# A helical minibinder on the β-sheet of an ACT domain protein

A phenylalanine stood out from one strand of the target's β-sheet, its ring flanked by an aspartate and a lysine. The target was an ACT domain-containing protein from unclassified Gammaproteobacteria, and the binder was a 68-residue minibinder with two helices.

Target sequence: MKKIILSVLGHDRPGILAAVSELLLVNGCNIENASQTILQSVFGSLLLVTLPEDLSPDTLRSRMSATLSGMALDIFIKEFPSSLVQEPVVQPTEAFILTAFGPDQPGLVSAVSRCVANHGINISNLRAVFKGGNEPGDNVMIFEVDIPVGVDLKQVNNDLDKIAVRLNLTINLQHRGIFNAMNRI

Starting binder: MSRRRRRRRRRRRERLVIEFIEEFAEEMIEEFMEGPDIDEETKERIAAIIRILARQAMASVPIFAETL

Predicted starting complex, target first:
């Protein structure tokens, strides 16, 4: 994956960093670090960004120029040489099962997906499992997730609990080995 | 020994990342100094903000170099 350093400079106005951030996220980029400051009406930002495999820095520059043209911004991009972009460290992950029980709620998948993505967690599979019967709210959603070693699971569970309260759901996160033993599949 | 070698590699990579950020900052400043006809006070402000941003990024290198 390509990594870049990106800077945006110009006359300060509301919404510059928000517009930049949204454009990057819509294009599948990950913002690793961001700083900004304002000095005497000049806005400046500096971001470290990871690009998806199918996006070149030149294409990103063109899209940023087109999208941000009405803001009179100067955009600087430099790609990190591959020698600085890490040693290939296979990030070890552990497989977990995230289950969501409760009423069929619009936005359940979106809310869970956003939450786990914010913690660097990938969803490798998603399926719906009905418990039987024909009653509303007898839905089970099962997310198979790969959690990087070192992720703060307590913080993940706290964020999932907030979603569960908001959407009137029961959400559990279990190591796959424990899940399989309890369900005897 | 492998712990000492791992620490030495990390410190070297952090130093190279810092140098990369410094180089990027100087390149930006150079482009503004050579670019459109901007008054000297505005050029000085732009150079100052680029240096502030670069210092902030360099101070964060131990944190984000692990994800780089």
């Amino acid at each position: 994956m390509k990594k870049i350093i990106l800077s945006v400079l110009g006359h300060d106005r509301p919404g510059i960093l928000a517009a930049v951030s949204e454009l990057l996220l819509v294009n599948g980029c990950n913002i690793e670090n961001a700083s900004q400051t304002i000095l005497q009406s000049v806005f400046g930002s500096l971001l470290l960004v990871t690009l998806p495999e199918d996006l070149s820095p030149d294409t990103l520059r063109s899209r940023m120029s087109a999208t941000l043209s009405g803001m009179a911004l100067d955009i600087f991009i430099k790609e990190f040489p591959s020698s600085l972009v890490q040693e290939p460290v296979v990030q070890p992950t552990e497989a977990f099962i995230l289950t969501a029980f409760g009423p069929d709620q619009p936005g359940l998948v979106s809310a869970v997906s956003r939450c786990v993505a914010n913690h660097g967690i990938n969803i490798s599979n998603l399926r719906a499992v009905f418990k039987g019967g024909n009653e509303p709210g007898d839905n089970v959603m099962i997310f198979e997730v790969d959690i990087p070693v070192g992720v703060d699971l307590k913080q993940v569970n706290n964020d999932l609990d907030k979603i569960a309260v908001r959407l009137n759901l029961t959400i559990n996160l279990q190591h796959r080995g424990i899940f399989n033993a309890m369900n005897r599949i | 020994m492998s712990r000492r070698r791992r620490r030495r590699r990390r410190r070297r990579r952090e130093r190279l990342v810092i140098e990369f950020i410094e180089e990027f900052a100087e390149e930006m400043i150079e482009e503004f100094m050579e670019g459109p006809d901007i008054d000297e006070e505005t050029k000085e402000r732009i150079a100052a903000i680029i240096r502030i941003l670069a210092r902030q990024a360099m101070a964060s290198v131990p944190i984000f170099a692990e994800t780089l």

All structures and effects described here came from computational prediction, not from experiment.

The binder's first helix lay over that phenylalanine, Phe76, and the nearby target residues Ile5, Ser7 and Lys78. Its second helix crossed the strands bearing Thr37 and Leu46. Each trial made substitutions in the template, the best design up to that point.

## The strands around Thr37 and the Gln40 loop

The first trial combined V17Y/L53F. Binder Val17 had only grazed target Phe80 and Leu84, whereas Leu53 rested on Gln36, Thr37, Gly44, Ser45 and Leu46. Following these substitutions, the binder was predicted to bind far less tightly, and no reliable pose emerged. A phenyl ring may have been too bulky for the leucine's seat on the sheet, although the tyrosine could also have been responsible.

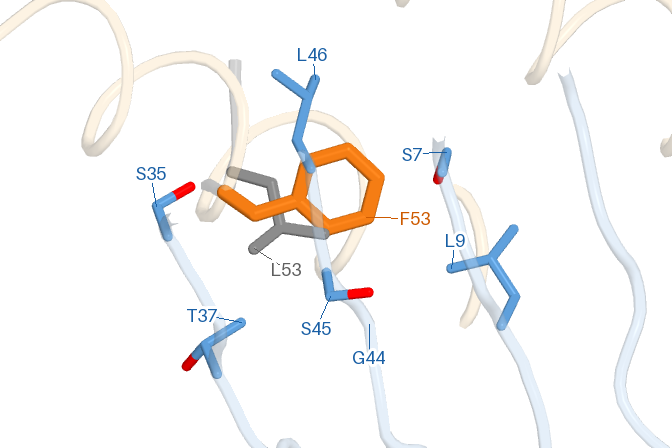
L53F near target Thr37, Gly44 and Leu46, with the old side chain in gray, the new one in orange and target residues in blue. Dashes in these pictures mark polar contacts in a single prediction; the text counts only contacts that most of the models share.

R45I replaced a binder arginine that lay against target Gln40 and hydrogen-bonded to its backbone. Once it was made, the modelled interaction was strengthened, and the variant became the template. Ile45 kept the contact with Gln40 and added Leu39 and Val42, while binder Ile49 drew away from Phe43 and Gly44. Covering these nonpolar side chains was apparently worth more than the hydrogen bond.

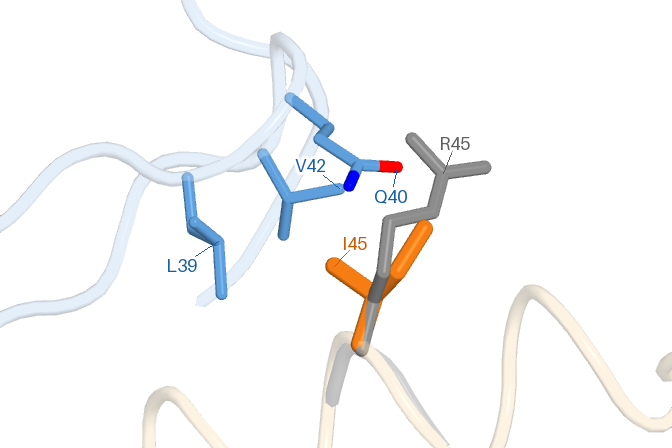
R45I beside target Leu39, Gln40 and Val42.

Next came F20K/F24E/E41A/L53Q. Binder Phe20 had covered target Ile5 and the stretch from Lys78 to Pro81, and Phe24 had touched Ile5, Ser7, Phe76 and Lys78. Glu41 merely brushed Gln40, and Leu53 sat on the strands around Thr37. The mutant was classed as strongly affinity-reducing in the prediction, with no dependable placement. Putting charged or polar groups at three hydrophobic positions probably removed much of the nonpolar surface that held the complex together.

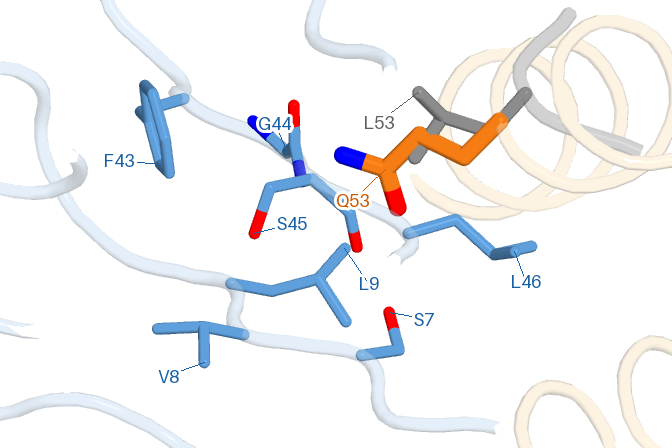
L53Q with target Ser7, Leu9, Gly44 and Leu46.

## The rim of the site

V17L/E66V altered two marginal binder positions: Val17, near target Phe80 and Leu84, and Glu66, just within reach of Gln86. Predicted affinity was diminished relative to the template. Leu17 now met Phe80 and Val66 met Asn122, but binder Arg13 lost its hydrogen bond to the Leu84 backbone, Ile49 left Thr37, and Ile63 left Asn118. The new peripheral contacts may have come at the price of a shifted fit.

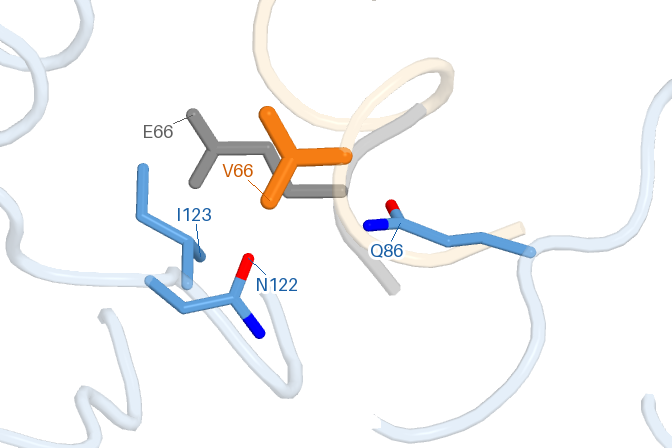
E66V near target Gln86, Asn122 and Ile123.

I63T changed a binder isoleucine that leaned on target Asn118. With this substitution, the binder was expected to bind about as tightly as the template, which was retained. Thr63 touched both Ala117 and Asn118, suggesting that this edge position did not need a large hydrophobic group.

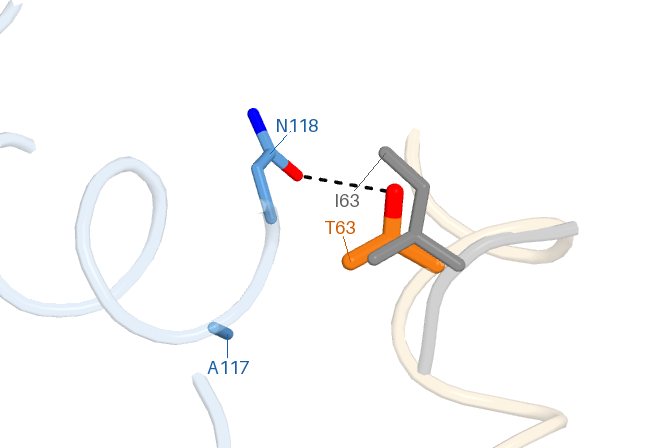
I63T beside target Ala117 and Asn118.

## The Phe76 face and the Phe80 loop

M28L exchanged a binder methionine that spanned target Ser7 and Phe76. Once it was in place, the computed interaction was undermined. Leu28 kept Phe76 but lost Ser7, and new contacts from binder Phe24 to Leu46 and from Ser60 to Asn33 did not compensate. The longer, unbranched methionine probably reached the floor of the sheet more easily.

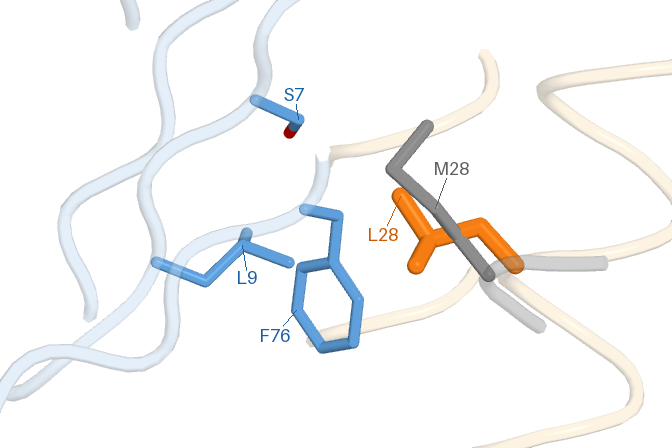
M28L with target Ser7, Leu9 and Phe76.

In R13L/F20Y, the outgoing binder arginine had hydrogen-bonded to the backbone of target Leu84 and touched Gln86, while Phe20 had nestled among Ile5, Lys78, Glu79, Phe80 and Pro81. The prediction classed this mutant as severely affinity-reducing and gave no trustworthy pose. Leucine could not supply the side-chain hydrogen bond, and tyrosine's hydroxyl may have been crowded or left without a partner, but the two effects could not be separated.

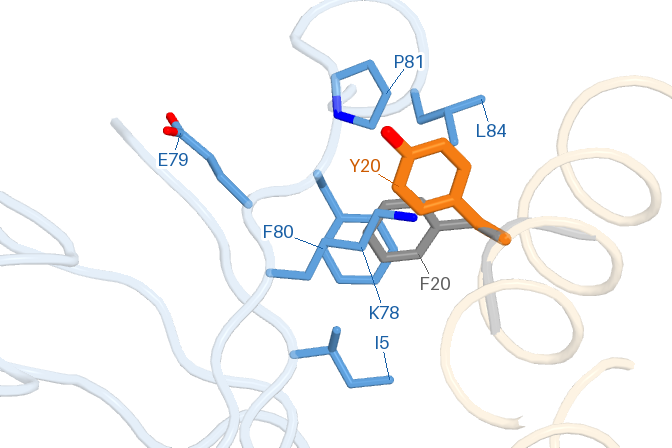
F20Y among target Ile5, Lys78, Phe80 and Pro81.

## Leu48 and the flanks of the sheet

F64D replaced the binder ring that rested on target Leu48. Predicted affinity fell far below that of the template. Asp64 made no lasting contact with the target. The first helix gained some contacts, but Arg13 lost its bond to target Leu84, Glu31 left Phe76, and Ile63 left Asn118. A short carboxylate was probably both too small and too costly to desolvate against a leucine.

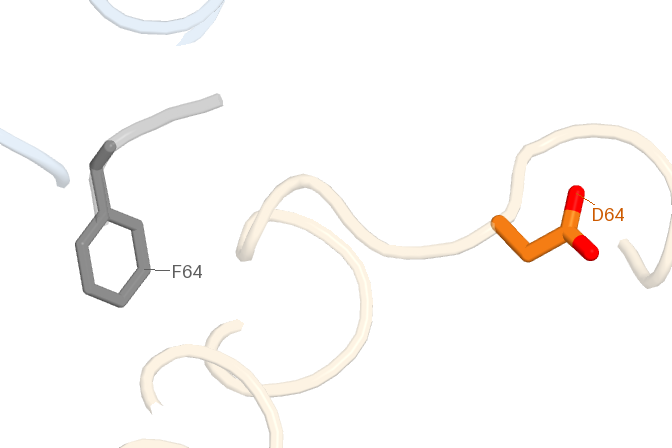
Close-up of F64D in the binder's second helix.

R13E/E27N/F32V/I45H involved both binder helices. Arg13 had bonded to the backbone of target Leu84, Glu27 had formed a salt bridge with Lys78, Phe32 had touched Asp74 and Phe76, and Ile45 had covered Leu39, Gln40 and Val42. After these substitutions, much weaker binding was predicted, and the binder could not be placed with confidence. Polar links and hydrophobic cover were probably sacrificed together, so no one substitution could be blamed.

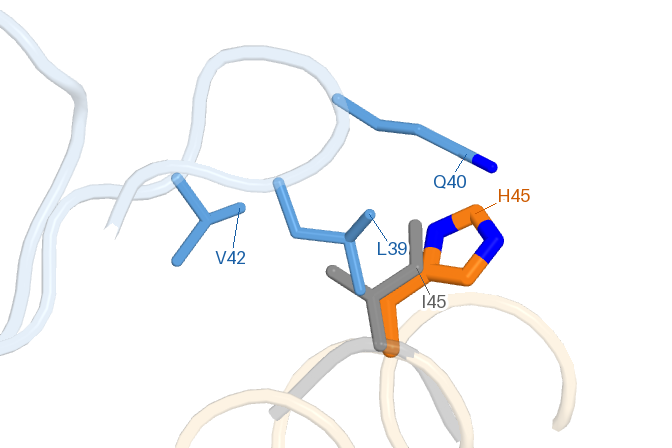
I45H beside target Leu39, Gln40 and Val42.

E31H/E66D replaced two binder glutamates, the first lying against target Phe76 and the second hardly reaching Gln86. The modelled interaction was preserved at about its previous level, and the template stood. His31 still touched Phe76, while Asp66 had no stable partner. Binder Arg13 lost Leu84 and Gln86, and Ile49 lost Thr37, at little apparent cost, which cautioned against using those same losses to explain other trials.

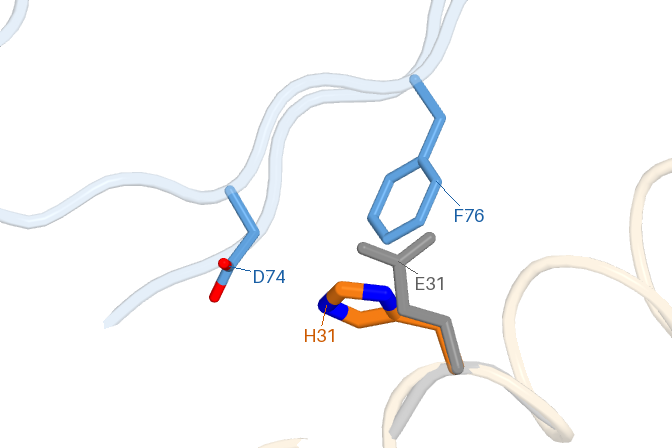
E31H near target Asp74 and Phe76.

E27N/F32L/E41R/L53M followed. Binder Glu27 had paired with target Lys78, Phe32 had lain on Asp74 and Phe76, Glu41 had skimmed Gln40, and Leu53 had occupied the strands around Thr37. This mutant was classed as sharply affinity-reducing by prediction, without a credible pose. Loss of the salt bridge or a poorer fit at position 53 was plausible, but neither was tested alone.

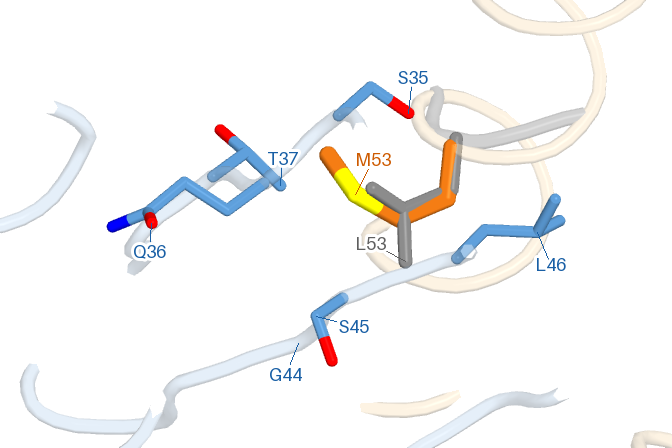
L53M over target Ser35, Thr37, Gly44 and Leu46.

## Ser7, Ser35 and the Leu9–Asp74 corner

F24W enlarged the binder ring that sat on target Ile5, Ser7, Phe76 and Lys78. Predicted affinity was diminished against the template. Trp24 hydrogen-bonded to Ser7 and reached Leu46, but it gave up Phe76, and binder Ile50 lost Leu9. The indole seemed to disturb a close fit by more than its hydrogen bond could repay.

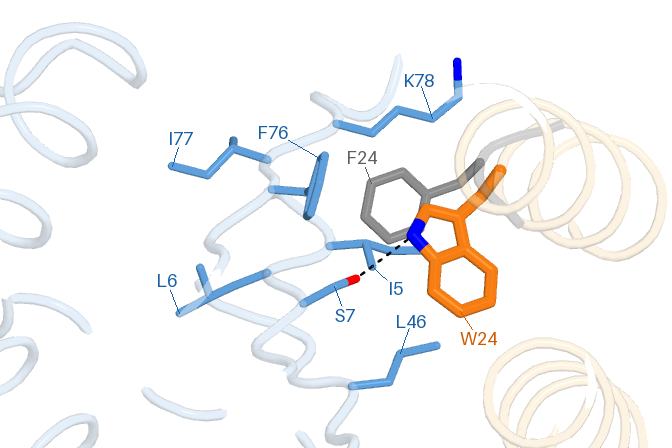
F24W among target Ile5, Ser7, Leu46, Phe76 and Lys78.

E31H/Q56R changed binder Glu31, on target Phe76, and Gln56, which touched Ser35. Following these substitutions, the binder was predicted to bind more tightly, and both entered the template. His31 stayed on Phe76. Arg56 hydrogen-bonded to Ser35 and to the Gln36 backbone, although it approached the like charge of target Arg114, and binder Ile52 slipped off Thr37. Since E31H had appeared in a neutral pair earlier, the arginine's bonds were the likelier source of the gain, though this was not isolated.

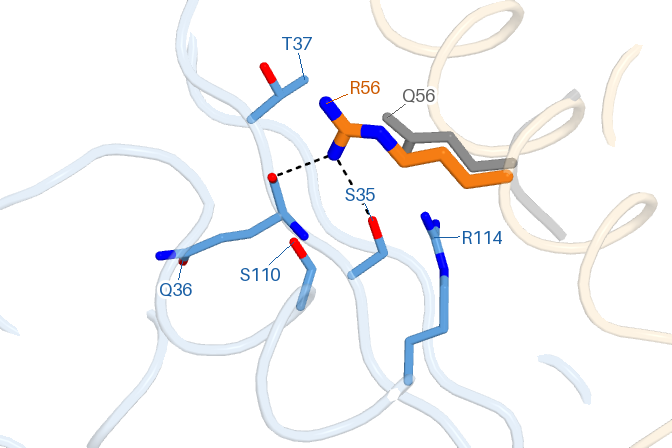
Q56R with target Ser35, Gln36, Thr37 and Arg114.

I18R/I46K replaced binder Ile18, which had no steady partner, and Ile46, which lightly touched target Leu9 and Val42. With both made, the computed interaction remained about the same, and neither was kept at this stage. Arg18 made no lasting contact, while Lys46 lay along Leu9 and formed a salt bridge with Asp74. The cost of stripping water from the charges may have offset their attraction.

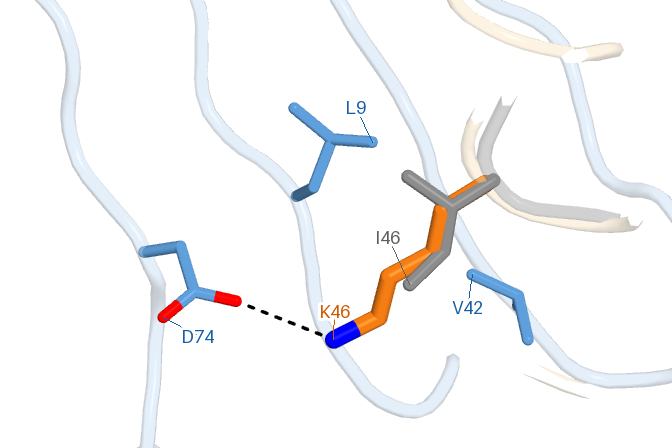
I46K near target Leu9, Val42 and Asp74.

In F32I/I46K/I49V/T67L, binder Phe32 had touched target Leu9, Asp74 and Phe76, and Ile46 had grazed Leu9 and Val42. Ile49 had covered Thr37, Leu39 and Val42, and Thr67 had made a backbone hydrogen bond to Lys3. The mutant was classed as affinity-enhancing in the prediction and became the template. Ile32 kept Asp74 and Phe76, and Lys46 again lay on Leu9 and paired with Asp74. Val49 traded Thr37 for Leu9 and Gly44, while Leu67 kept the backbone bond and added Glu32 and Asn33. Elsewhere, binder Phe64 gained Phe80, Leu68 gained Leu48, and Ile21 lost Ile5. Repacking around Leu9 and at the binder's C-terminus may both have helped, but the credit could not be divided.

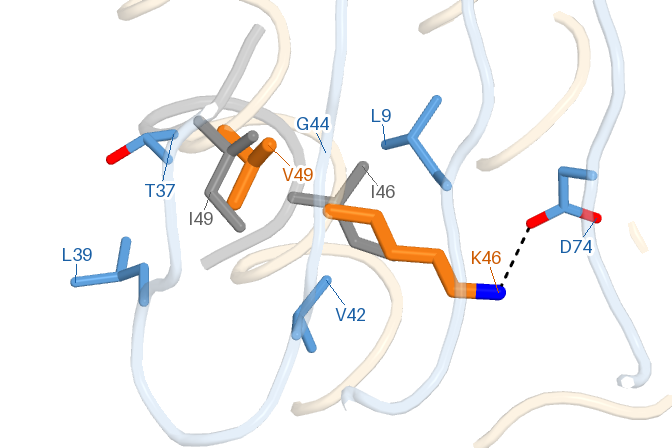
I49V and I46K with target Leu9, Thr37, Leu39, Val42, Gly44 and Asp74.

## The interface as a whole

That last template was the best design overall, carrying E31H/F32I/R45I/I46K/I49V/Q56R/T67L. Its interface was modelled with confidence, and its predicted binding was far better than that of the starting design.

Final binder: MSRRRRRRRRRRRERLVIEFIEEFAEEMIEHIMEGPDIDEETKEIKAAVIRILARRAMASVPIFAELL

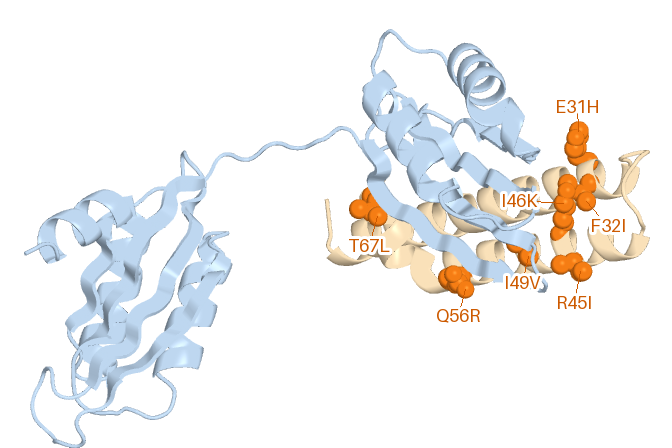
The final complex, with the target in pale blue, the binder in pale orange and the substituted side chains as orange spheres.

The predictions favored close-fitting nonpolar cover across the target's sheet. Single substitutions gave the clearest evidence: binder position 24 preferred phenylalanine to tryptophan beside Phe76, position 28 methionine to leucine over Ser7, position 45 isoleucine to arginine at Leu39 and Val42, and position 64 phenylalanine to aspartate on Leu48. Binder Phe20 and Leu53 also appeared central, although they were only ever changed alongside other residues.

Around this core, the favored design placed polar partners at the edges: binder Glu23 and Glu27 for target Lys78, Lys46 for Asp74, and Arg56 for Ser35 and the Gln36 backbone. Positions 31 and 63 tolerated change, and smaller aliphatic residues at 32 and 49 suited the final combination. The predictions argued against putting charges on hydrophobic patches, enlarging side chains that already fitted closely, and assuming that a new hydrogen bond or salt bridge would be a gain in itself.